# Shaping a minibinder for a thioredoxin peroxidase

A site built largely from loops and a short helix poses an awkward chemical problem. Its nonpolar side chains lie among serines, asparagines, lysines and exposed backbone, so a binder must cover the greasy parts without stranding polar groups that would otherwise bond to water. Here the target was a thioredoxin peroxidase from a Crocinitomicaceae bacterium, and the binder was a helical protein of 67 residues.

Target sequence: MSSIVGKKAPVFAANAIINGNKLINNFSLEQYLEKKYVVLLFYTKDFSGICPHELLDFQKKIHEFESRNTQLVACSTDSEETHMAWLRTNKEDGGVKGVKFPIISDHSKLITSSFNVLFGEYFTNDDQVLDADGPMIPLRGLFLIDKKGVVQHQIVNFFTLIRNVDHILSTIDSLHYFETNGEFCRVND

Starting binder: GPEEEANDRRRLLIVALAREAMRQSTSESTLDRAQAVLEFQLEEAKNPAVKEKLRQALARVAELYAQ

Structure prediction before any mutation:
Amino acid sequence: MSSIVGKKAPVFAANAIINGNKLINNFSLEQYLEKKYVVLLFYTKDFSGICPHELLDFQKKIHEFESRNTQLVACSTDSEETHMAWLRTNKEDGGVKGVKFPIISDHSKLITSSFNVLFGEYFTNDDQVLDADGPMIPLRGLFLIDKKGVVQHQIVNFFTLIRNVDHILSTIDSLHYFETNGEFCRVND
Amino acid sequence: GPEEEANDRRRLLIVALAREAMRQSTSESTLDRAQAVLEFQLEEAKNPAVKEKLRQALARVAELYAQ
Repeated sequence: MSSIVGKKAPVFAANAIINGNKLINNFSLEQYLEKKYVVLLFYTKDFSGICPHELLDFQKKIHEFESRNTQLVACSTDSEETHMAWLRTNKEDGGVKGVKFPIISDHSKLITSSFNVLFGEYFTNDDQVLDADGPMIPLRGLFLIDKKGVVQHQIVNFFTLIRNVDHILSTIDSLHYFETNGEFCRVND
Repeated sequence: GPEEEANDRRRLLIVALAREAMRQSTSESTLDRAQAVLEFQLEEAKNPAVKEKLRQALARVAELYAQ
């Protein structure tokens, strides 16, 4: 699986639910260029057993991302209608009510494929017929994108491992330190 | 090399996915989404055969906008 670290983040447009309740039909990351860092978080499926806990963990620390001038954005291949239902459902029932950062609907899988986190092997034959060997859902990918739209860091976890919110916050701090000082942050000295 | 060959396979998958999305819906938002992704991939691709497939998909987008 190819890394996109050091490259421009793939460009896209999409439907997304923002503020936990509002459909935006032309959402893109271009609005953040030259303004904010972006953490783009891919997750497997709405109403899965683990994804609500992970998204809510990120939400609990949303002010820590905001104080670091960083926008959280999540993405799965579920429909925007499924996202809306999920956002209206309490945590006890497998929902993510309370999440406020944008959740992208990548139903066509174009975004997930562009970021190289679509799980399974897919190809087209000479007749343009799509064949697949495996499920068509995202791996647990996370991409830290800087203000110039360049991917500075990525994580691609298999379905068995969630992401650590504090690790991501620390990574953002290291990036800010380098940008401010022109030298690497000393974390273990 | 092997990395660029893998990227090219992914680009052809993206072409197939975009064509399927456009087969399912010709809404302006579907066309906008396909266009954005295909244009980015065309800019990055170097293989002439892959670039041609991307151009053909973008030509289909343009045709559908005109309808």

All structures and binding outcomes described here were predicted by computation, and none was measured.

In the starting model, the binder's first helix set Arg10, Leu13, Ile14, Ala16 and Leu17 against a surface formed by target Lys109, Ser113, Asn116, Tyr122 and Leu130. Its second helix used Arg33, Ala36, Val37 and Phe40 to cover target Lys8 through Ala14, along with Leu110. Each step was compared with the current lead, initially this starting design.

## Step 1: E3Q and L17V

The E3Q and L17V pair underperformed the starting design by a wide margin in silico. Binder Leu17 had rested against target Lys109, and valine reached Leu110 and Tyr122 as well, while Gln3 formed a hydrogen bond to the backbone of target Ser3. However, binder Ala36 and Val37 lost touch with target Phe12, and binder Arg11 came close to the like-charged target Lys7. These changes may have outweighed the gains, though neither mutation could be blamed individually.

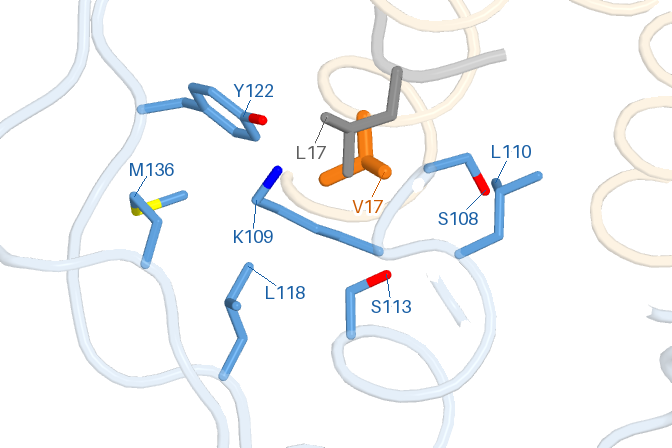
L17V near target Lys109, Leu110 and Tyr122, with the old side chain gray, the new one orange and target residues blue. Dashes in these pictures mark polar contacts in a single prediction; the description keeps to bonds found in a majority of the models.

## Step 2: L12V and L17N

Combining L12V with L17N was predicted to impair binding severely. The variant could not be placed reliably on the target. Both mutations lay in the first helix, where Leu12 had made no lasting target contact and Leu17 had met Lys109. Putting a polar amide at the contacting position was a plausible cause, but valine, which favors helices less than leucine does, might also have contributed.

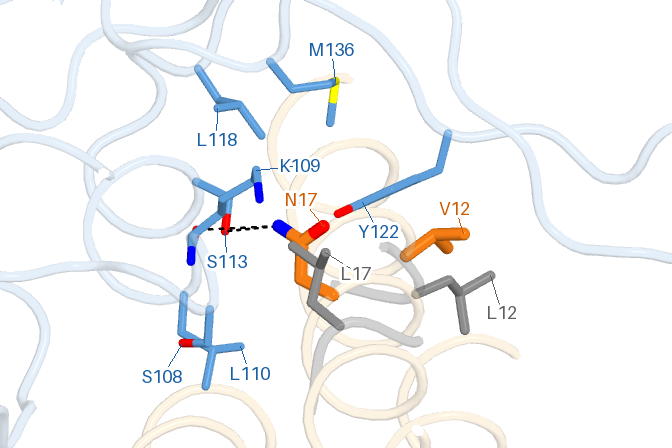
L17N and L12V, shown with target residues including Lys109, Leu110 and Tyr122.

## Step 3: R10Q

With R10Q, predicted affinity fell. Binder Arg10 had lain against target Ser113 and Asn116. Glutamine kept the Asn116 contact and hydrogen-bonded to both the side chain and backbone of Ser113. New hydrogen bonds need not help, since they replace bonds to water, and arginine's reach or charge may have been worth more.

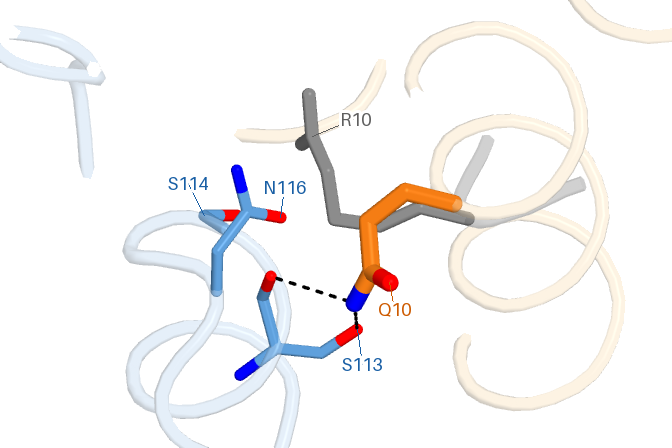
R10Q beside target Ser113, Ser114 and Asn116.

## Step 4: R10K and A34R

R10K together with A34R came out far behind in the prediction. No dependable binding arrangement emerged. Lysine retained the charge of binder Arg10 but lacked its flat guanidinium group, while the second mutation put a long, charged side chain where Ala34 had only grazed target Leu110. Either change could have been responsible.

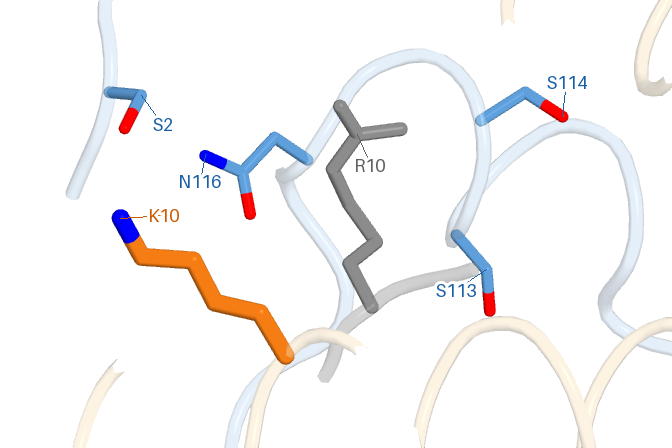
R10K, with the variant laid onto the earlier design's pose, near target Ser113, Ser114 and Asn116.

## Step 5: D32N

D32N left predicted binding essentially unchanged. Binder Asp32, on the second helix, had no persistent partner, whereas asparagine formed a hydrogen bond with target Asn26. Such a bond at the wet edge of an interface may be worth little. The starting design remained the current lead.

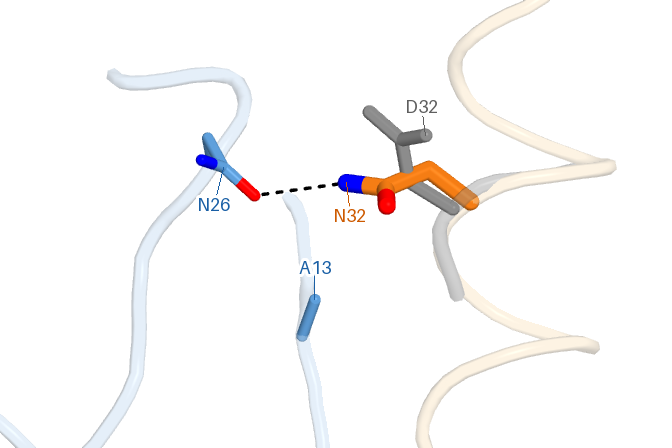
D32N near target Ala13 and Asn26.

## Step 6: N7D

The N7D variant was predicted to bind more tightly. Binder Asn7, early in the first helix, had only brushed target Ser2 and Lys7. Aspartate formed a hydrogen bond with the serine and a salt bridge with the lysine. Because the two side chains are nearly the same size, the benefit probably came from placing a negative charge beside suitable partners. This variant became the current lead.

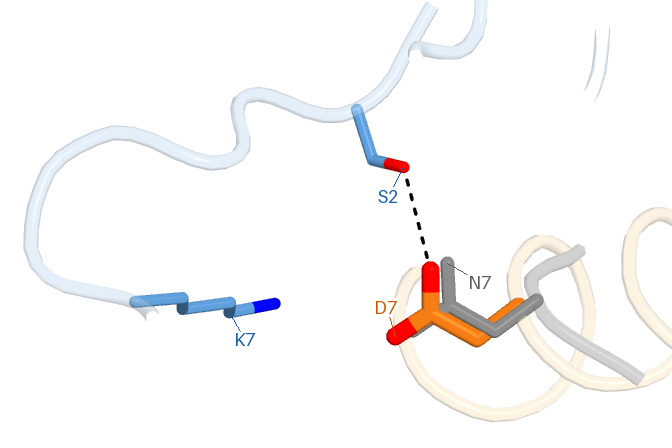
N7D beside target Ser2 and Lys7.

## Step 7: A16L

A16L ran about level with the current lead in silico. Binder Ala16 had sat against target Leu130, but the larger leucine made only glancing contact with Leu130 and Thr124. The extra bulk apparently found no hollow to fill, and alanine was retained.

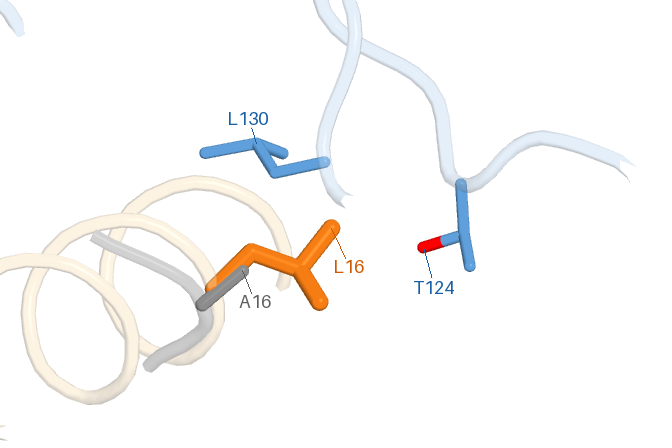
A16L near target Thr124 and Leu130.

## Step 8: F40L

Predicted affinity fell sharply with F40L. Binder Phe40 had spanned target Lys8, Ala9, Pro10 and Val11, and the leucine variant had no convincing docked position. A flat ring can cover backbone and proline surfaces that a smaller, branched side chain cannot, which suggested that hydrophobicity alone was insufficient here.

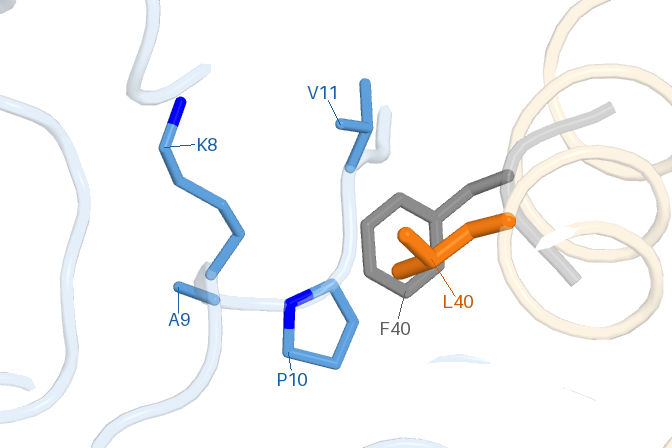
F40L by target Lys8, Ala9, Pro10 and Val11.

## Step 9: F40Y

F40Y also underperformed the current lead in silico, though less severely. Tyrosine preserved the ring's contacts and added a hydrogen bond to the backbone of target Lys8, but binder Ala36 and Val37 lost contact with target Phe12. Accommodating the hydroxyl may have shifted the second helix, gaining a polar bond at the expense of nonpolar packing.

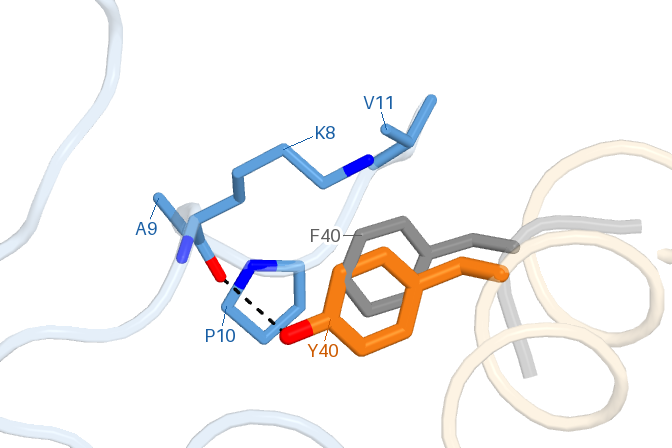
F40Y alongside target Lys8, Ala9, Pro10 and Val11.

## Step 10: V37I

V37I was predicted to bind much more weakly. Binder Val37 had fitted against target Phe12 and Leu110. Isoleucine kept both contacts and reached Ile111, and binder Leu17 picked up target Leu110, but the salt bridge between binder Asp7 and target Lys7 disappeared. The added carbon may have nudged the binder out of position, although the contacts did not fully explain so large a drop.

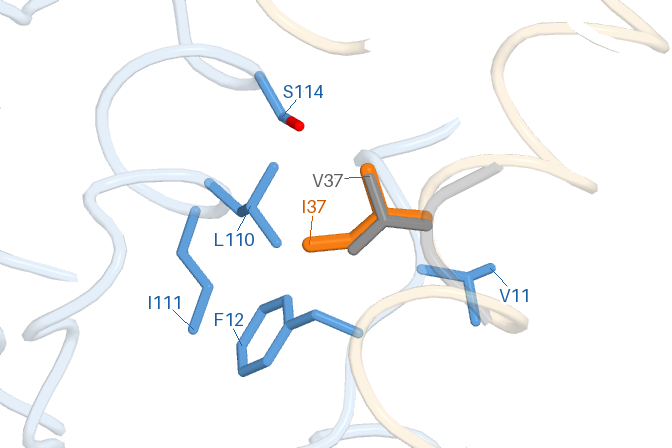
V37I among target Phe12, Leu110 and Ile111.

## Step 11: R33L

R33L outperformed the current lead in silico. Binder Arg33 had lain across target Ala13 and Ala14, hydrogen-bonding to Asn15 and the backbone of Asn25. Leucine gave up those bonds and met Phe12, Ala13, Leu110 and Ile111, while binder Ala18 gained contact with target Leu110. A shorter, uncharged side chain seemed to suit this largely nonpolar corner better. The new lead carried N7D and R33L.

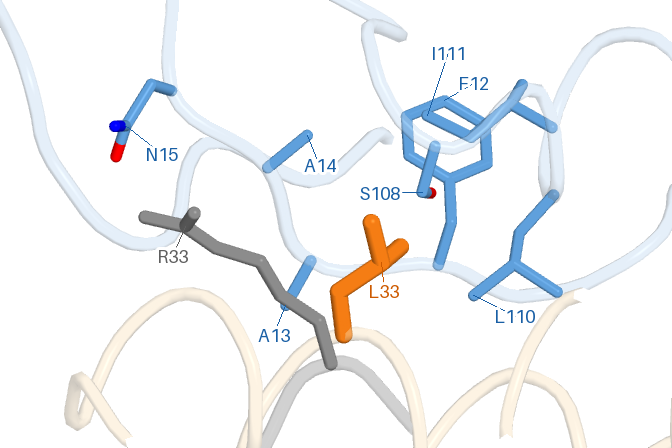
R33L with target Phe12, Ala13, Ala14, Asn15, Leu110 and Ile111.

## Step 12: A36F

A36F was predicted to impair binding. Binder Ala36 had touched target Phe12, and the new ring extended that contact to Val11 and Ala13. Binder Leu33, one helical turn away, lost its own contact with Ala13, suggesting that the ring crowded its neighbor or propped the helix away from the target.

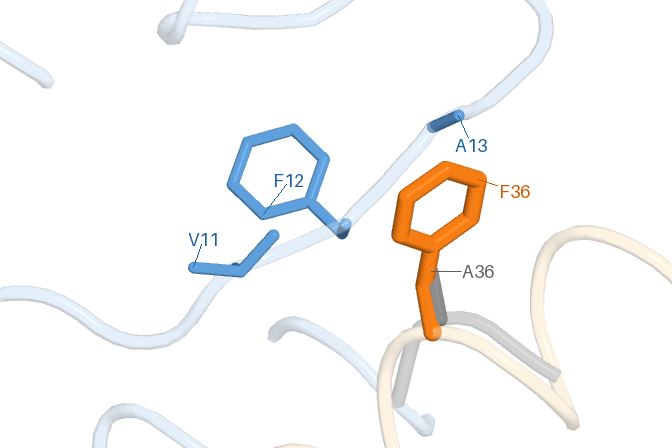
A36F against target Val11, Phe12 and Ala13.

## Step 13: D32N and L33N

D32N paired with L33N came out ahead in the prediction. Binder Asn32 again hydrogen-bonded to target Asn26. Asn33 surrendered leucine's contacts with target Phe12, Leu110 and Ile111, but stayed against Ala13 and formed a hydrogen bond to its backbone. Position 33 therefore did not appear to require a hydrophobic residue, and compactness and lack of charge may have been what both replacements for arginine offered. D32N alone had been neutral, but with Arg33 beside it, so the credit here could not be divided. Both mutations joined N7D in the current lead.

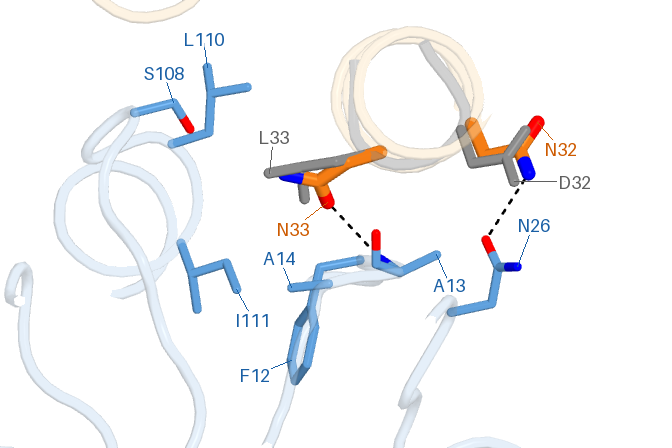
L33N and D32N near target Phe12, Ala13, Asn26 and Leu110.

## Step 14: E3K and E20Q

E3K with E20Q made no appreciable difference to predicted affinity. Binder Glu3 had skimmed target Ser2, and lysine only skimmed Ser2 and Ser3. Binder Glu20 had lacked a stable partner, and glutamine made marginal contact with target Leu130. Both positions appeared peripheral, and neither mutation was kept.

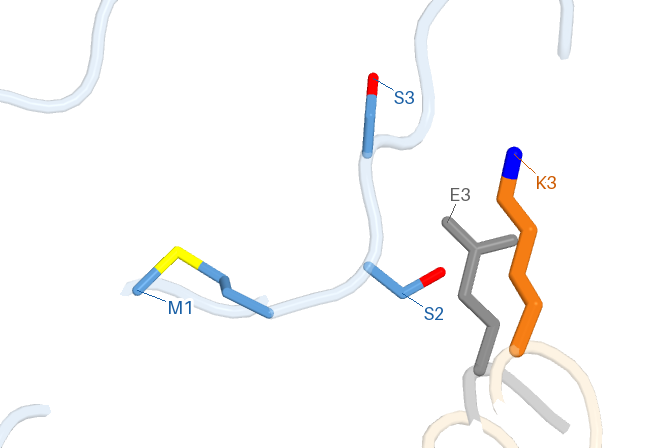
E3K near target Met1, Ser2 and Ser3.

## Step 15: L17M

With L17M, the binder was predicted to bind more weakly. In the current lead, Leu17 contacted target Lys109, Leu110 and Leu130. Methionine kept the first two but traded Leu130 for Ser113 and Tyr122. Gains elsewhere, including a salt bridge from binder Glu43 to target Lys8, did not compensate. Leucine's particular shape may have fitted this surface better than the flexible methionine, so it stayed.

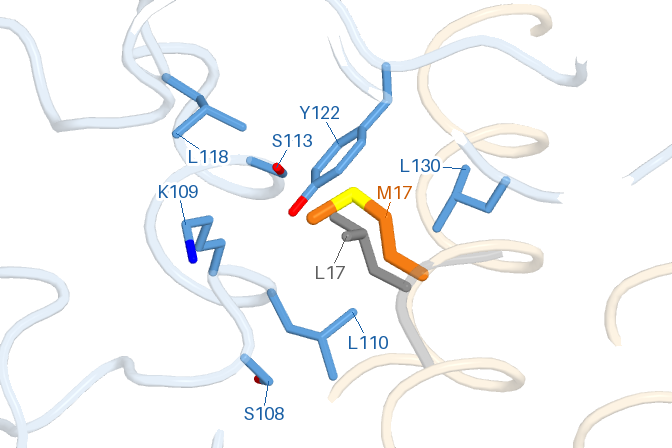
L17M among target Lys109, Leu110, Ser113, Tyr122 and Leu130.

## Step 16: Q41H and L54I

Q41H and L54I together roughly matched the current lead in the prediction. Binder Gln41 had scarcely reached target Ser114, whereas histidine lay against it and formed a hydrogen bond. Position 54, on the third helix, made no steady target contact with either side chain. Binder Asp7 lost its hydrogen bond to target Ser2, perhaps offsetting the gain, and the pair was not adopted.

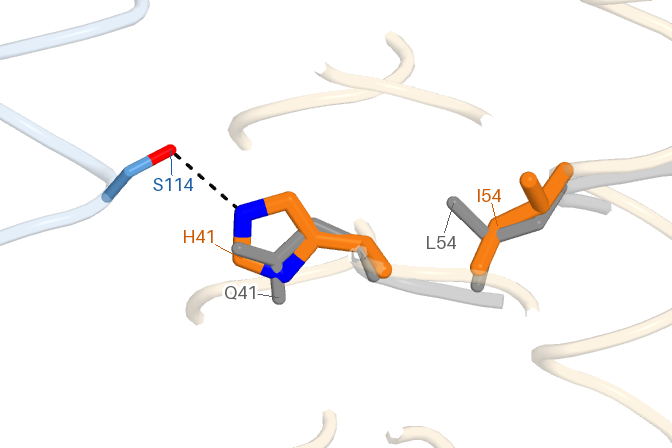
Q41H and L54I, shown with target Ser114.

## The resulting design: N7D, D32N and R33N

The best design overall was the lead from step 13. It came out far ahead of the starting design in the prediction, and its interface was modelled with confidence.

Final binder: GPEEEADDRRRLLIVALAREAMRQSTSESTLNNAQAVLEFQLEEAKNPAVKEKLRQALARVAELYAQ

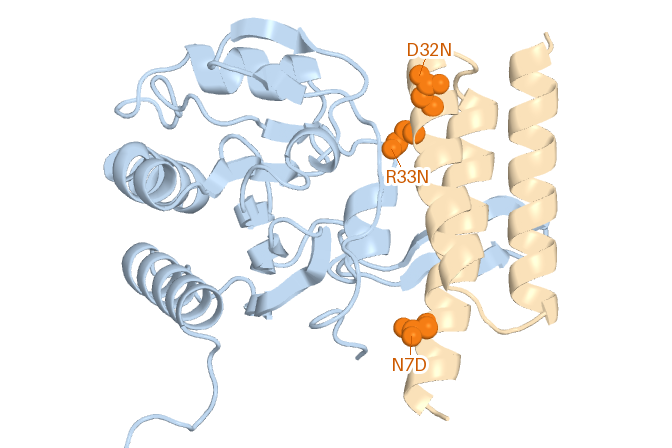
The whole final complex, with the target pale blue, the binder pale orange and side chains that differ from the start as orange spheres.

## What this target wants from a binder

The predictions favored a closely fitted nonpolar core. On the binder's second helix, this meant phenylalanine at position 40 over target Lys8 to Val11, alanine at 36 against Phe12, and valine at 37 against Phe12 and Leu110. On the first helix, leucine was preferred at 17, meeting target Lys109, Leu110 and Leu130. Binder Leu13, Ile14, Ala16 and Ala18 completed the surface, although only Ala16 among these was varied.

Around that core, the predictions favored aspartate at binder position 7, near target Ser2 and Lys7, with only the serine hydrogen bond persisting in the final model. They also favored arginine at 10, by target Asn116 and the backbone of Ser114, and asparagines at 32 and 33, bonding to target Asn26 and the Ala13 backbone.

The changes to avoid, by these predictions, were extra bulk at binder positions 36 and 37, loss or hydroxylation of the ring at 40, and a return to the long, charged arginine at 33. Added contacts were a poor guide to predicted affinity, especially when they came at the cost of existing ones.